User: What are the target and the starting design, and how do they fit together?
Target, 6,7-dimethyl-8-ribityllumazine synthase from Pseudomonadota: MYNIAIVTSQFNEPVTHKLTAGAKDFFNQVSEKINVSDYFKVPGAVELPLFCSRLAKTKKYDAILMLGAVIYGETDHYDYVCQQVSYGCQQVALKYDIPVIFGILTCQTAELAFARVGGEKGNKGFSCAKALIETLDELALIE
Starting nanobody: EVQLVESGGGVVQPGGSLRLSCVASRIILSDGWTAWYRQTPGNQRDWLATILASGTLVYADSVKGRFTVSRDNAKNTVYLQMNSLRPEDTALYYCRDEGRQYWGQGTLVTVSS

In silico complex, binder last:
Amino acid sequence: MYNIAIVTSQFNEPVTHKLTAGAKDFFNQVSEKINVSDYFKVPGAVELPLFCSRLAKTKKYDAILMLGAVIYGETDHYDYVCQQVSYGCQQVALKYDIPVIFGILTCQTAELAFARVGGEKGNKGFSCAKALIETLDELALIE
Amino acid sequence: EVQLVESGGGVVQPGGSLRLSCVASRIILSDGWTAWYRQTPGNQRDWLATILASGTLVYADSVKGRFTVSRDNAKNTVYLQMNSLRPEDTALYYCRDEGRQYWGQGTLVTVSS
Repeated sequence: MYNIAIVTSQFNEPVTHKLTAGAKDFFNQVSEKINVSDYFKVPGAVELPLFCSRLAKTKKYDAILMLGAVIYGETDHYDYVCQQVSYGCQQVALKYDIPVIFGILTCQTAELAFARVGGEKGNKGFSCAKALIETLDELALIE
Repeated sequence: EVQLVESGGGVVQPGGSLRLSCVASRIILSDGWTAWYRQTPGNQRDWLATILASGTLVYADSVKGRFTVSRDNAKNTVYLQMNSLRPEDTALYYCRDEGRQYWGQGTLVTVSS
């Protein structure tokens, strides 16, 4: 049974609310595999790497799911934010040797973001939660 | 300066209805996306519903089927129609321009017999 941390940025909350709901839906479907699922919030996507690094350092969690949304035109720094969070996610995963799943939507419009959270393209939070568990299962085989 | 002004709050009995209004000045609401939130004392604001620039409506599960968002572009106003109100809907209700991150001052809704 796995211990999972879910960290959601509050920026663009209507989108991230649905991302978290999708992740919860998947974890409920596989509840027999989960010992602990702890949910945390941070103000924006740029805060995710540091917060997740602190969580990984505790050694309490087998994996971390980062959830967030960055929409082009809401900041002059769209590309910078996306690069910083993507790189930071990878750095935490490799430093602490646990899966850190990048569940952050980077979209040109709010419409595109909502299409990814239960619309025609399914729910990114659900698929990322699924990827997290599948990654843990595969890593367990390496022993 | 940009202002969002909510109105239409008040006291209503359980099962009743209210319509909240959010009027914007110095920005055009139809150019972005607008959301409704509510807040009870000691808690963070909860997202309820959103209307996108395209007119697409998105709702939180907690209010789906009871609350409806609409927009009147000529009046630069977004509405929240609240039906089948319950005591737990008692809160301060805010509108927000999400892309520009402006908040209104809030309007109080009290649901009580």

Advisor: All structures and binding effects here are model predictions, not experimental findings. Numbering runs sequentially along each chain, without an antibody scheme.

The nanobody covers two helical stretches of the target, E13 to K18 and A110 to F114, and nearby loops. In CDR1, W33 packs against target N12, P14, I71, A110 and F114 and hydrogen-bonds to E74. Framework W47 lies along target E13, P14, H17 and K18. In CDR2, L52 rests on target A110, E111 and F114, S54 hydrogen-bonds to E111, V58 touches K18 and F114, and the Y59 backbone bonds to K18. In CDR3, E98 meets target P14 and Q101 meets F11.

User: What does Y59->F/E98->D do to this nanobody?

Advisor: It is predicted to bind far more weakly. No reliable placement emerges, so the former contacts with target K18 and P14 cannot be assessed. The shorter aspartate may reach P14 poorly, but this trial cannot separate that from losing the tyrosine hydroxyl.

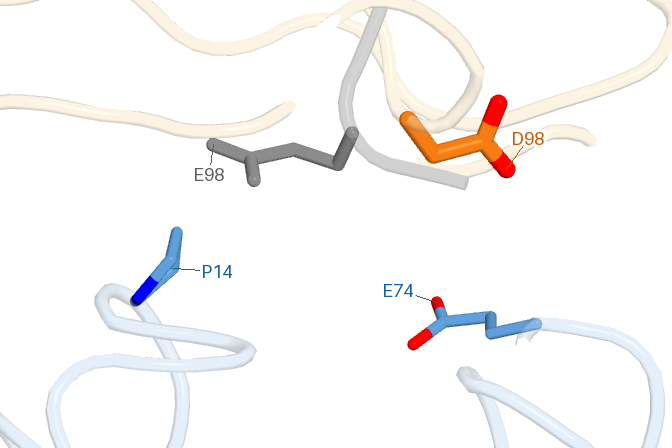
Close-up of E98->D with target P14 and E74, showing the old side chain in gray, the new one in orange and target residues in blue. Dashes in these pictures mark polar contacts in a single prediction; only those that persist from model to model count as bonds in the text.

User: What about G99->S in CDR3?

Advisor: Computed binding goes up, and this becomes the running best. Serine only grazes target E74, as glycine does, so the contacts do not explain the gain. Replacing flexible glycine might steady the loop.

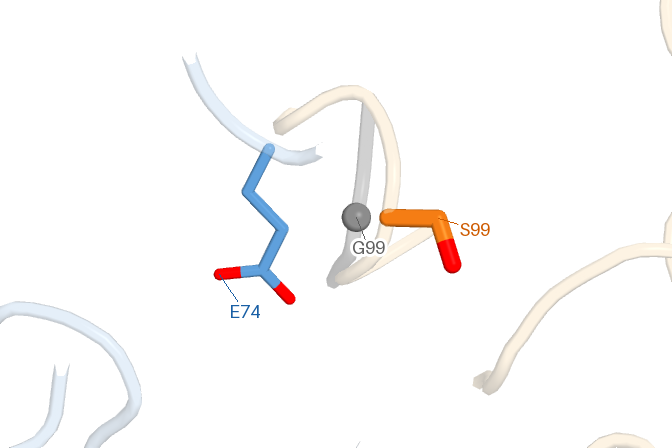
Close-up of G99->S with target E74.

User: And E98->A/S99->D?

Advisor: Computed binding drops steeply, with no trustworthy pose. Alanine removes most of the side chain that meets target P14, while aspartate brings negative charge near target E74. Either could be responsible.

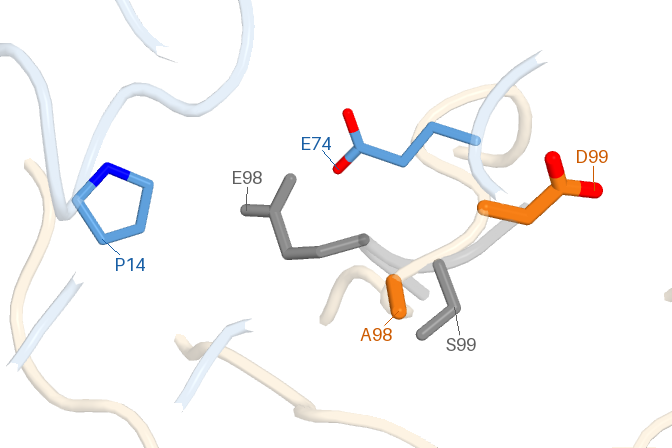
Close-up of E98->A/S99->D with target P14 and E74.

User: How does A53->K/E98->M fare?

Advisor: The pair is predicted to bind more tightly, and both substitutions enter the running best. In CDR2, A53 only brushes target E111, whereas K53 hydrogen-bonds to it through the backbone. M98 keeps target P14 and adds N12. An uncharged, flexible chain plausibly suits the proline ring, though neither substitution can take the credit alone.

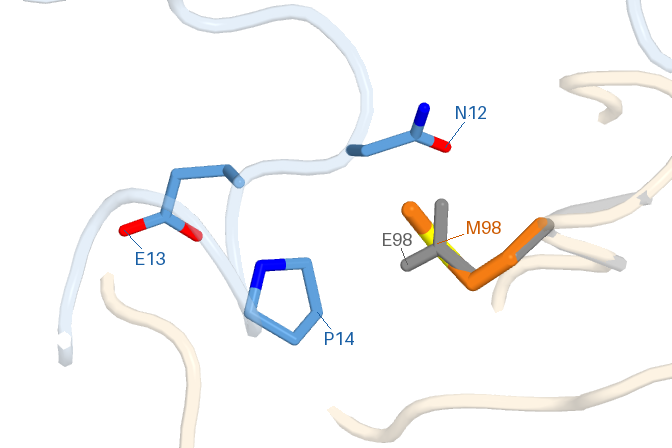
Close-up of E98->M with target N12, E13 and P14.

User: What happens with S99->R?

Advisor: Computed binding is essentially unchanged, so S99 stays. Serine skims target E74, and arginine only skims G73 and E74. An opposite charge nearby does not guarantee a salt bridge.

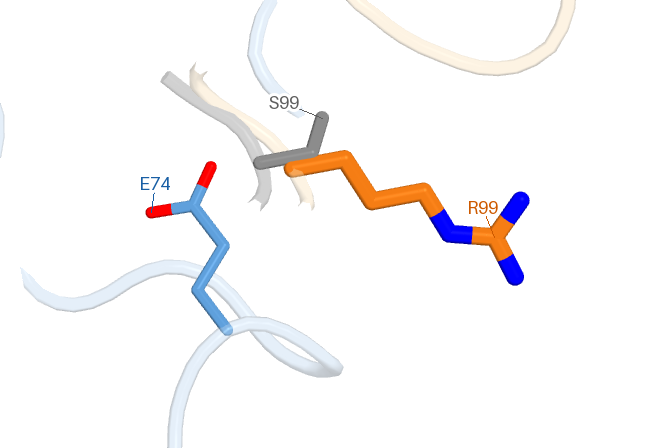
Close-up of S99->R with target E74.

User: What about M98->Y/Q101->M?

Advisor: This variant is predicted to bind more weakly and is set aside. Y98 retains target P14 but loses N12, while M101 keeps target F11 and adds E74. A rigid ring may fit position 98 less well, or methionine may be a poor neighbour for the target's acid.

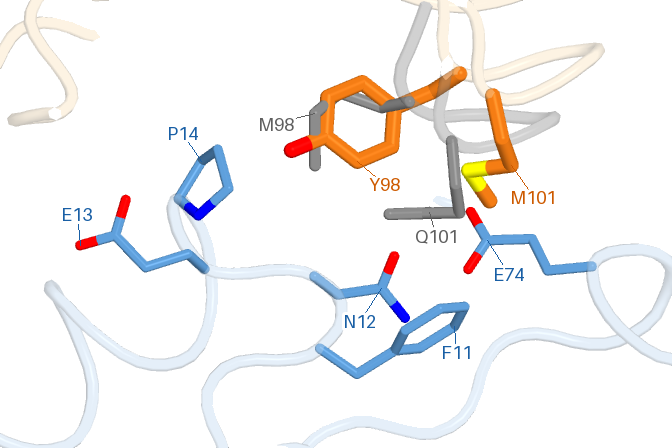
Close-up of M98->Y/Q101->M with target F11, N12, E13, P14 and E74.

User: How does T50->I/S99->L do?

Advisor: Computed binding rises, making this the running best. In CDR2, I50 packs against target P14, which threonine hardly reaches. L99 settles against target G73, where serine only grazed E74. Binder W47 trades packing on target H17 for a hydrogen bond, and W33 loses target N12 and I71. The added nonpolar contact seems to outweigh those losses.

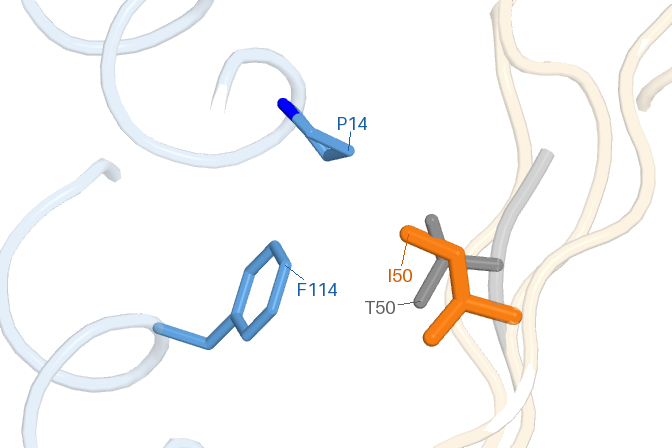
Close-up of T50->I with target P14 and F114.

User: What does L52->I do?

Advisor: Computed binding goes down, so leucine stays. Isoleucine touches the same target residues, A110, E111 and F114, and binder W33 regains target N12 and I71. However, the K53 backbone bond to target E111 disappears. Branching closer to the backbone may shift CDR2.

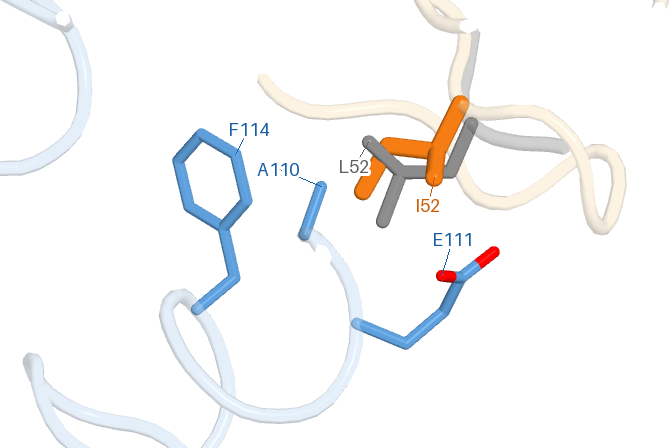
Close-up of L52->I with target A110, E111 and F114.

User: And I50->T?

Advisor: The reversal is predicted to bind more weakly, and I50 is kept. Threonine pulls back from target P14, L99 leaves target G73, and W47 returns from bonding with target H17 to packing on it, while W33 recovers target N12. This isolates a benefit of isoleucine, probably its larger nonpolar surface against the proline.

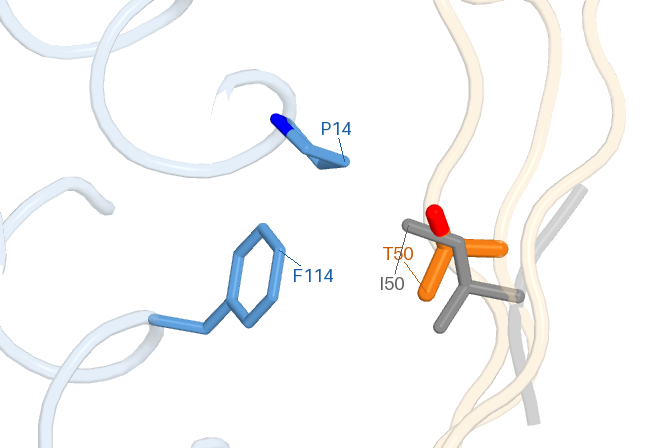
Close-up of I50->T with target P14 and F114.

User: What about M98->H?

Advisor: Computed binding falls sharply. Methionine rests on target P14, but histidine finds no lasting contact. Binder K53, L99 and Q101 also lose their holds on target E111, G73 and F11, respectively. A stiff, polar ring here apparently unsettles more than its own site.

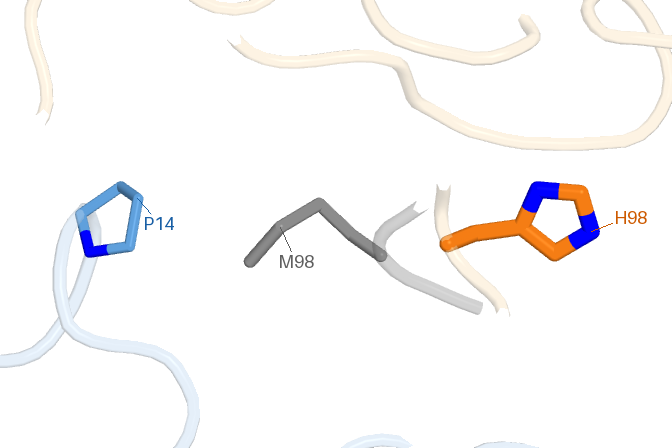
Close-up of M98->H with target P14.

User: How does W33->N/I50->V fare?

Advisor: It is predicted to bind much more weakly. Tryptophan bonds to target E74 and covers A110 and F114, while asparagine just brushes E74 and A110. V50 still packs on target P14. Binder R96 and Q101 gain bonds to the target backbone at Q10 and F11, and M98 reaches target N12, but the W47 bond to target H17 and the CDR2 backbone bonds to target E111 vanish. Losing the large ring is the likelier cause, though it is not isolated.

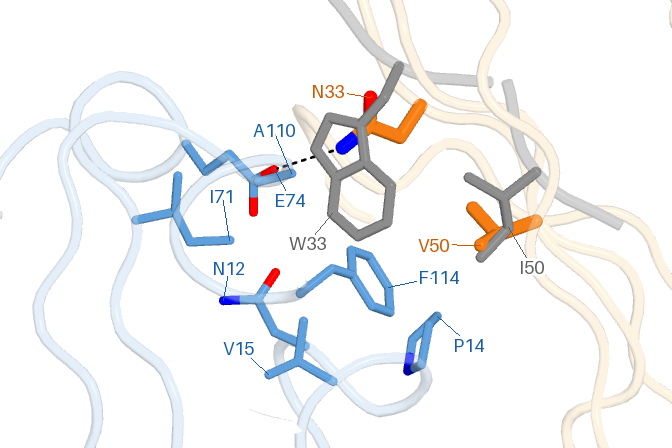
Close-up of W33->N/I50->V with target N12, P14, V15, I71, E74, A110 and F114.

User: And K53->D/V58->M?

Advisor: Computed binding goes down a long way, and the nanobody cannot be placed with confidence. Aspartate could repel target E111, which the K53 backbone binds in the running best. Methionine could also crowd target F114, where valine packs.

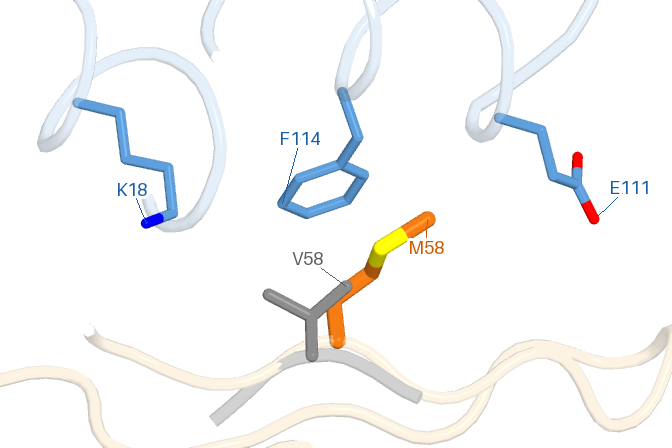
Close-up of V58->M with target K18, E111 and F114.

User: What happens with L52->Y?

Advisor: This single substitution is predicted to bind far more weakly, with no dependable pose. The space leucine fills against target A110, E111 and F114 is probably too tight for tyrosine.

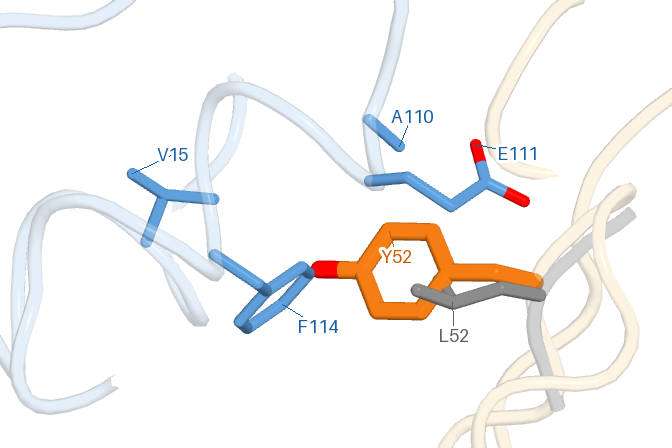
Close-up of L52->Y, laid onto the earlier design's pose, with target V15, A110, E111 and F114.

User: What about L52->I/V58->T?

Advisor: Computed binding drops heavily, and the placement becomes uncertain. Both original side chains lean on target F114. Since L52->I alone costs less, threonine seems to add to the damage, perhaps by putting a hydroxyl against that nonpolar ring.

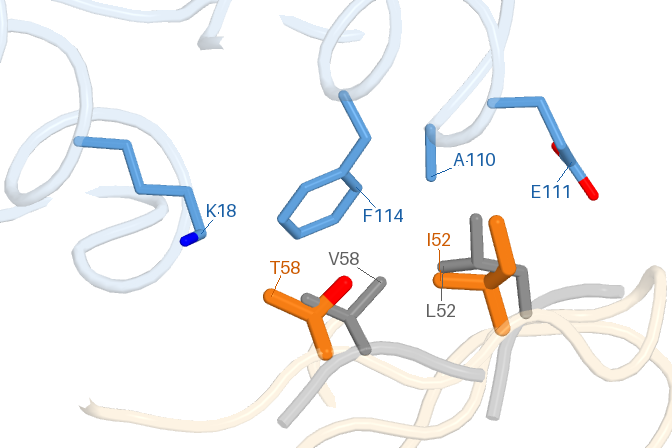
Close-up of L52->I/V58->T with target K18, A110, E111 and F114.

User: How does L52->A/S54->A do?

Advisor: The pair is predicted to bind much more weakly. A52 keeps target E111 but loses A110 and F114. A54 retains the backbone bond to target E111 but loses serine's side-chain bond and packing. Binder W33 regains target N12 and I71, which apparently cannot compensate.

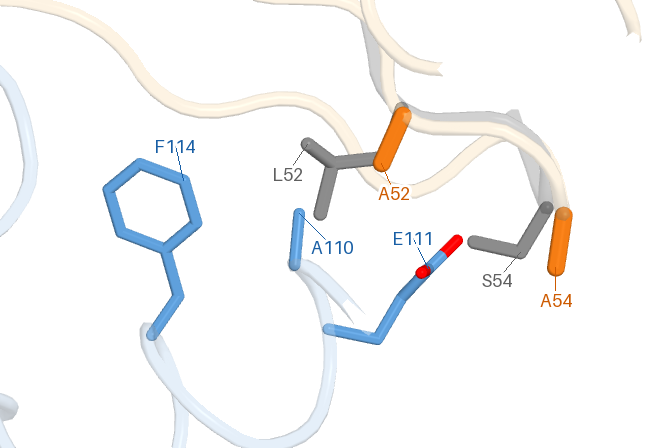
Close-up of L52->A/S54->A with target A110, E111 and F114.

User: And V58->P?

Advisor: Computed binding goes down. Proline packs on target F114 as valine does, so the contacts offer no explanation. Its constrained backbone and missing amide hydrogen may disturb the nanobody's strand.

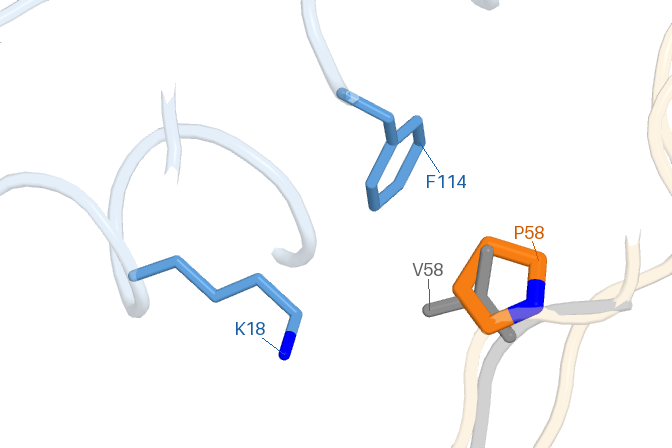
Close-up of V58->P with target K18 and F114.

User: What does W33->R/L52->N do?

Advisor: It is predicted to bind far more weakly, and no convincing pose remains. Both original residues cover target A110 and F114, a patch that charged or polar replacements probably suit poorly, even if arginine could pair with target E74.

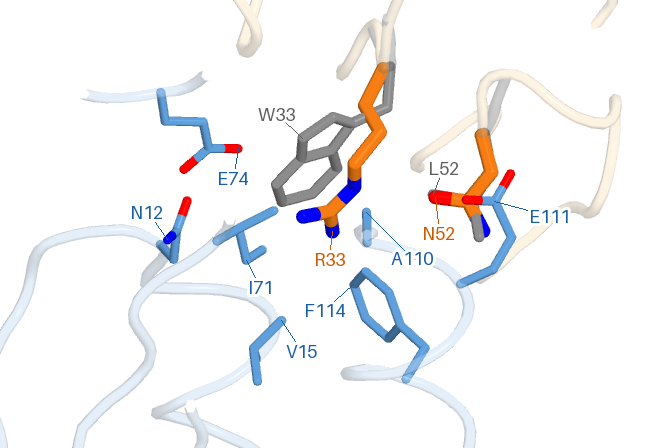
Close-up of W33->R/L52->N, laid onto the earlier design's pose, with target N12, V15, I71, E74, A110, E111 and F114.

User: What about M98->E/L99->G?

Advisor: Restoring these starting residues sends computed binding sharply down. E98 still touches target P14, but G99 gives up packing on target G73 and only grazes F11 and E74. The K53 bond to target E111 goes too, despite new contacts from binder W33, W47 and Q44 to target N12, H17 and K41, respectively. The nonpolar CDR3 pair seems to seat the nanobody better.

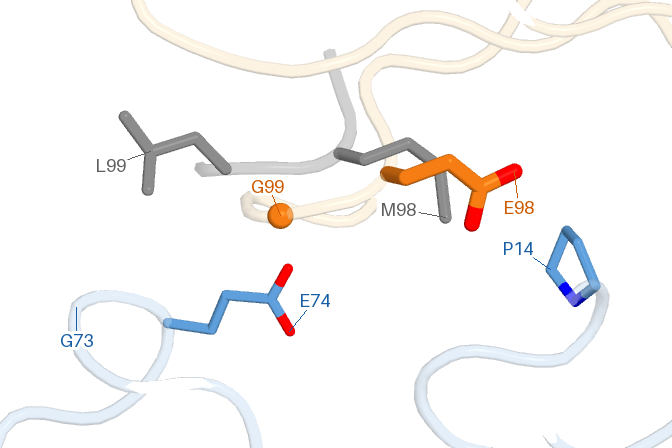
Close-up of M98->E/L99->G with target P14, G73 and E74.

User: Which design is best overall?

Advisor: The one carrying T50->I/A53->K/E98->M/G99->L. It is predicted to bind far more tightly than the start, with a confidently modelled interface.
Its sequence: EVQLVESGGGVVQPGGSLRLSCVASRIILSDGWTAWYRQTPGNQRDWLAIILKSGTLVYADSVKGRFTVSRDNAKNTVYLQMNSLRPEDTALYYCRDMLRQYWGQGTLVTVSS

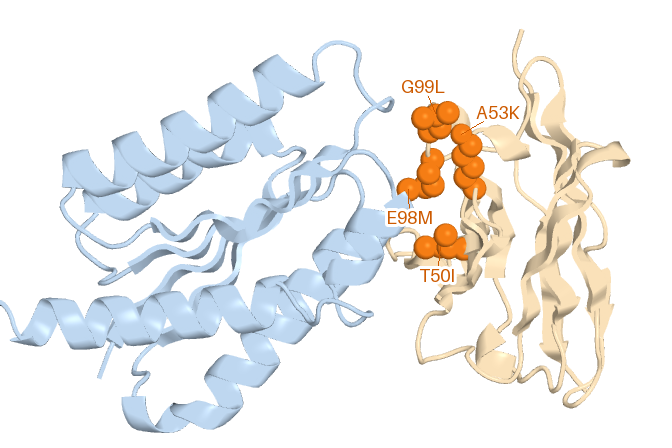
The whole final complex, with the target pale blue, the binder pale orange and side chains that differ from the start as orange spheres.

User: What does this target want from a binder?

Advisor: The predictions favor nonpolar cover for two target patches. Around P14, that means binder I50 and a flexible M98, with W47 alongside bonding to target H17. Around A110 and F114, it means the large ring of W33, leucine specifically at 52, and a compact V58.

Hydrogen bonds complete the fit, from binder W33 to target E74 and from the K53 backbone and S54 to target E111. At the edge, binder Q101 rests on target F11 and L99 on G73, although position 99 tolerates varied side chains.

The predictions argue against isoleucine or tyrosine at binder position 52, threonine at 50, proline at 58 and histidine at 98. Less certainly, since the evidence comes from paired substitutions, they discourage replacing W33, shrinking L52, removing the S54 hydroxyl, or placing aspartate near target E74 or E111.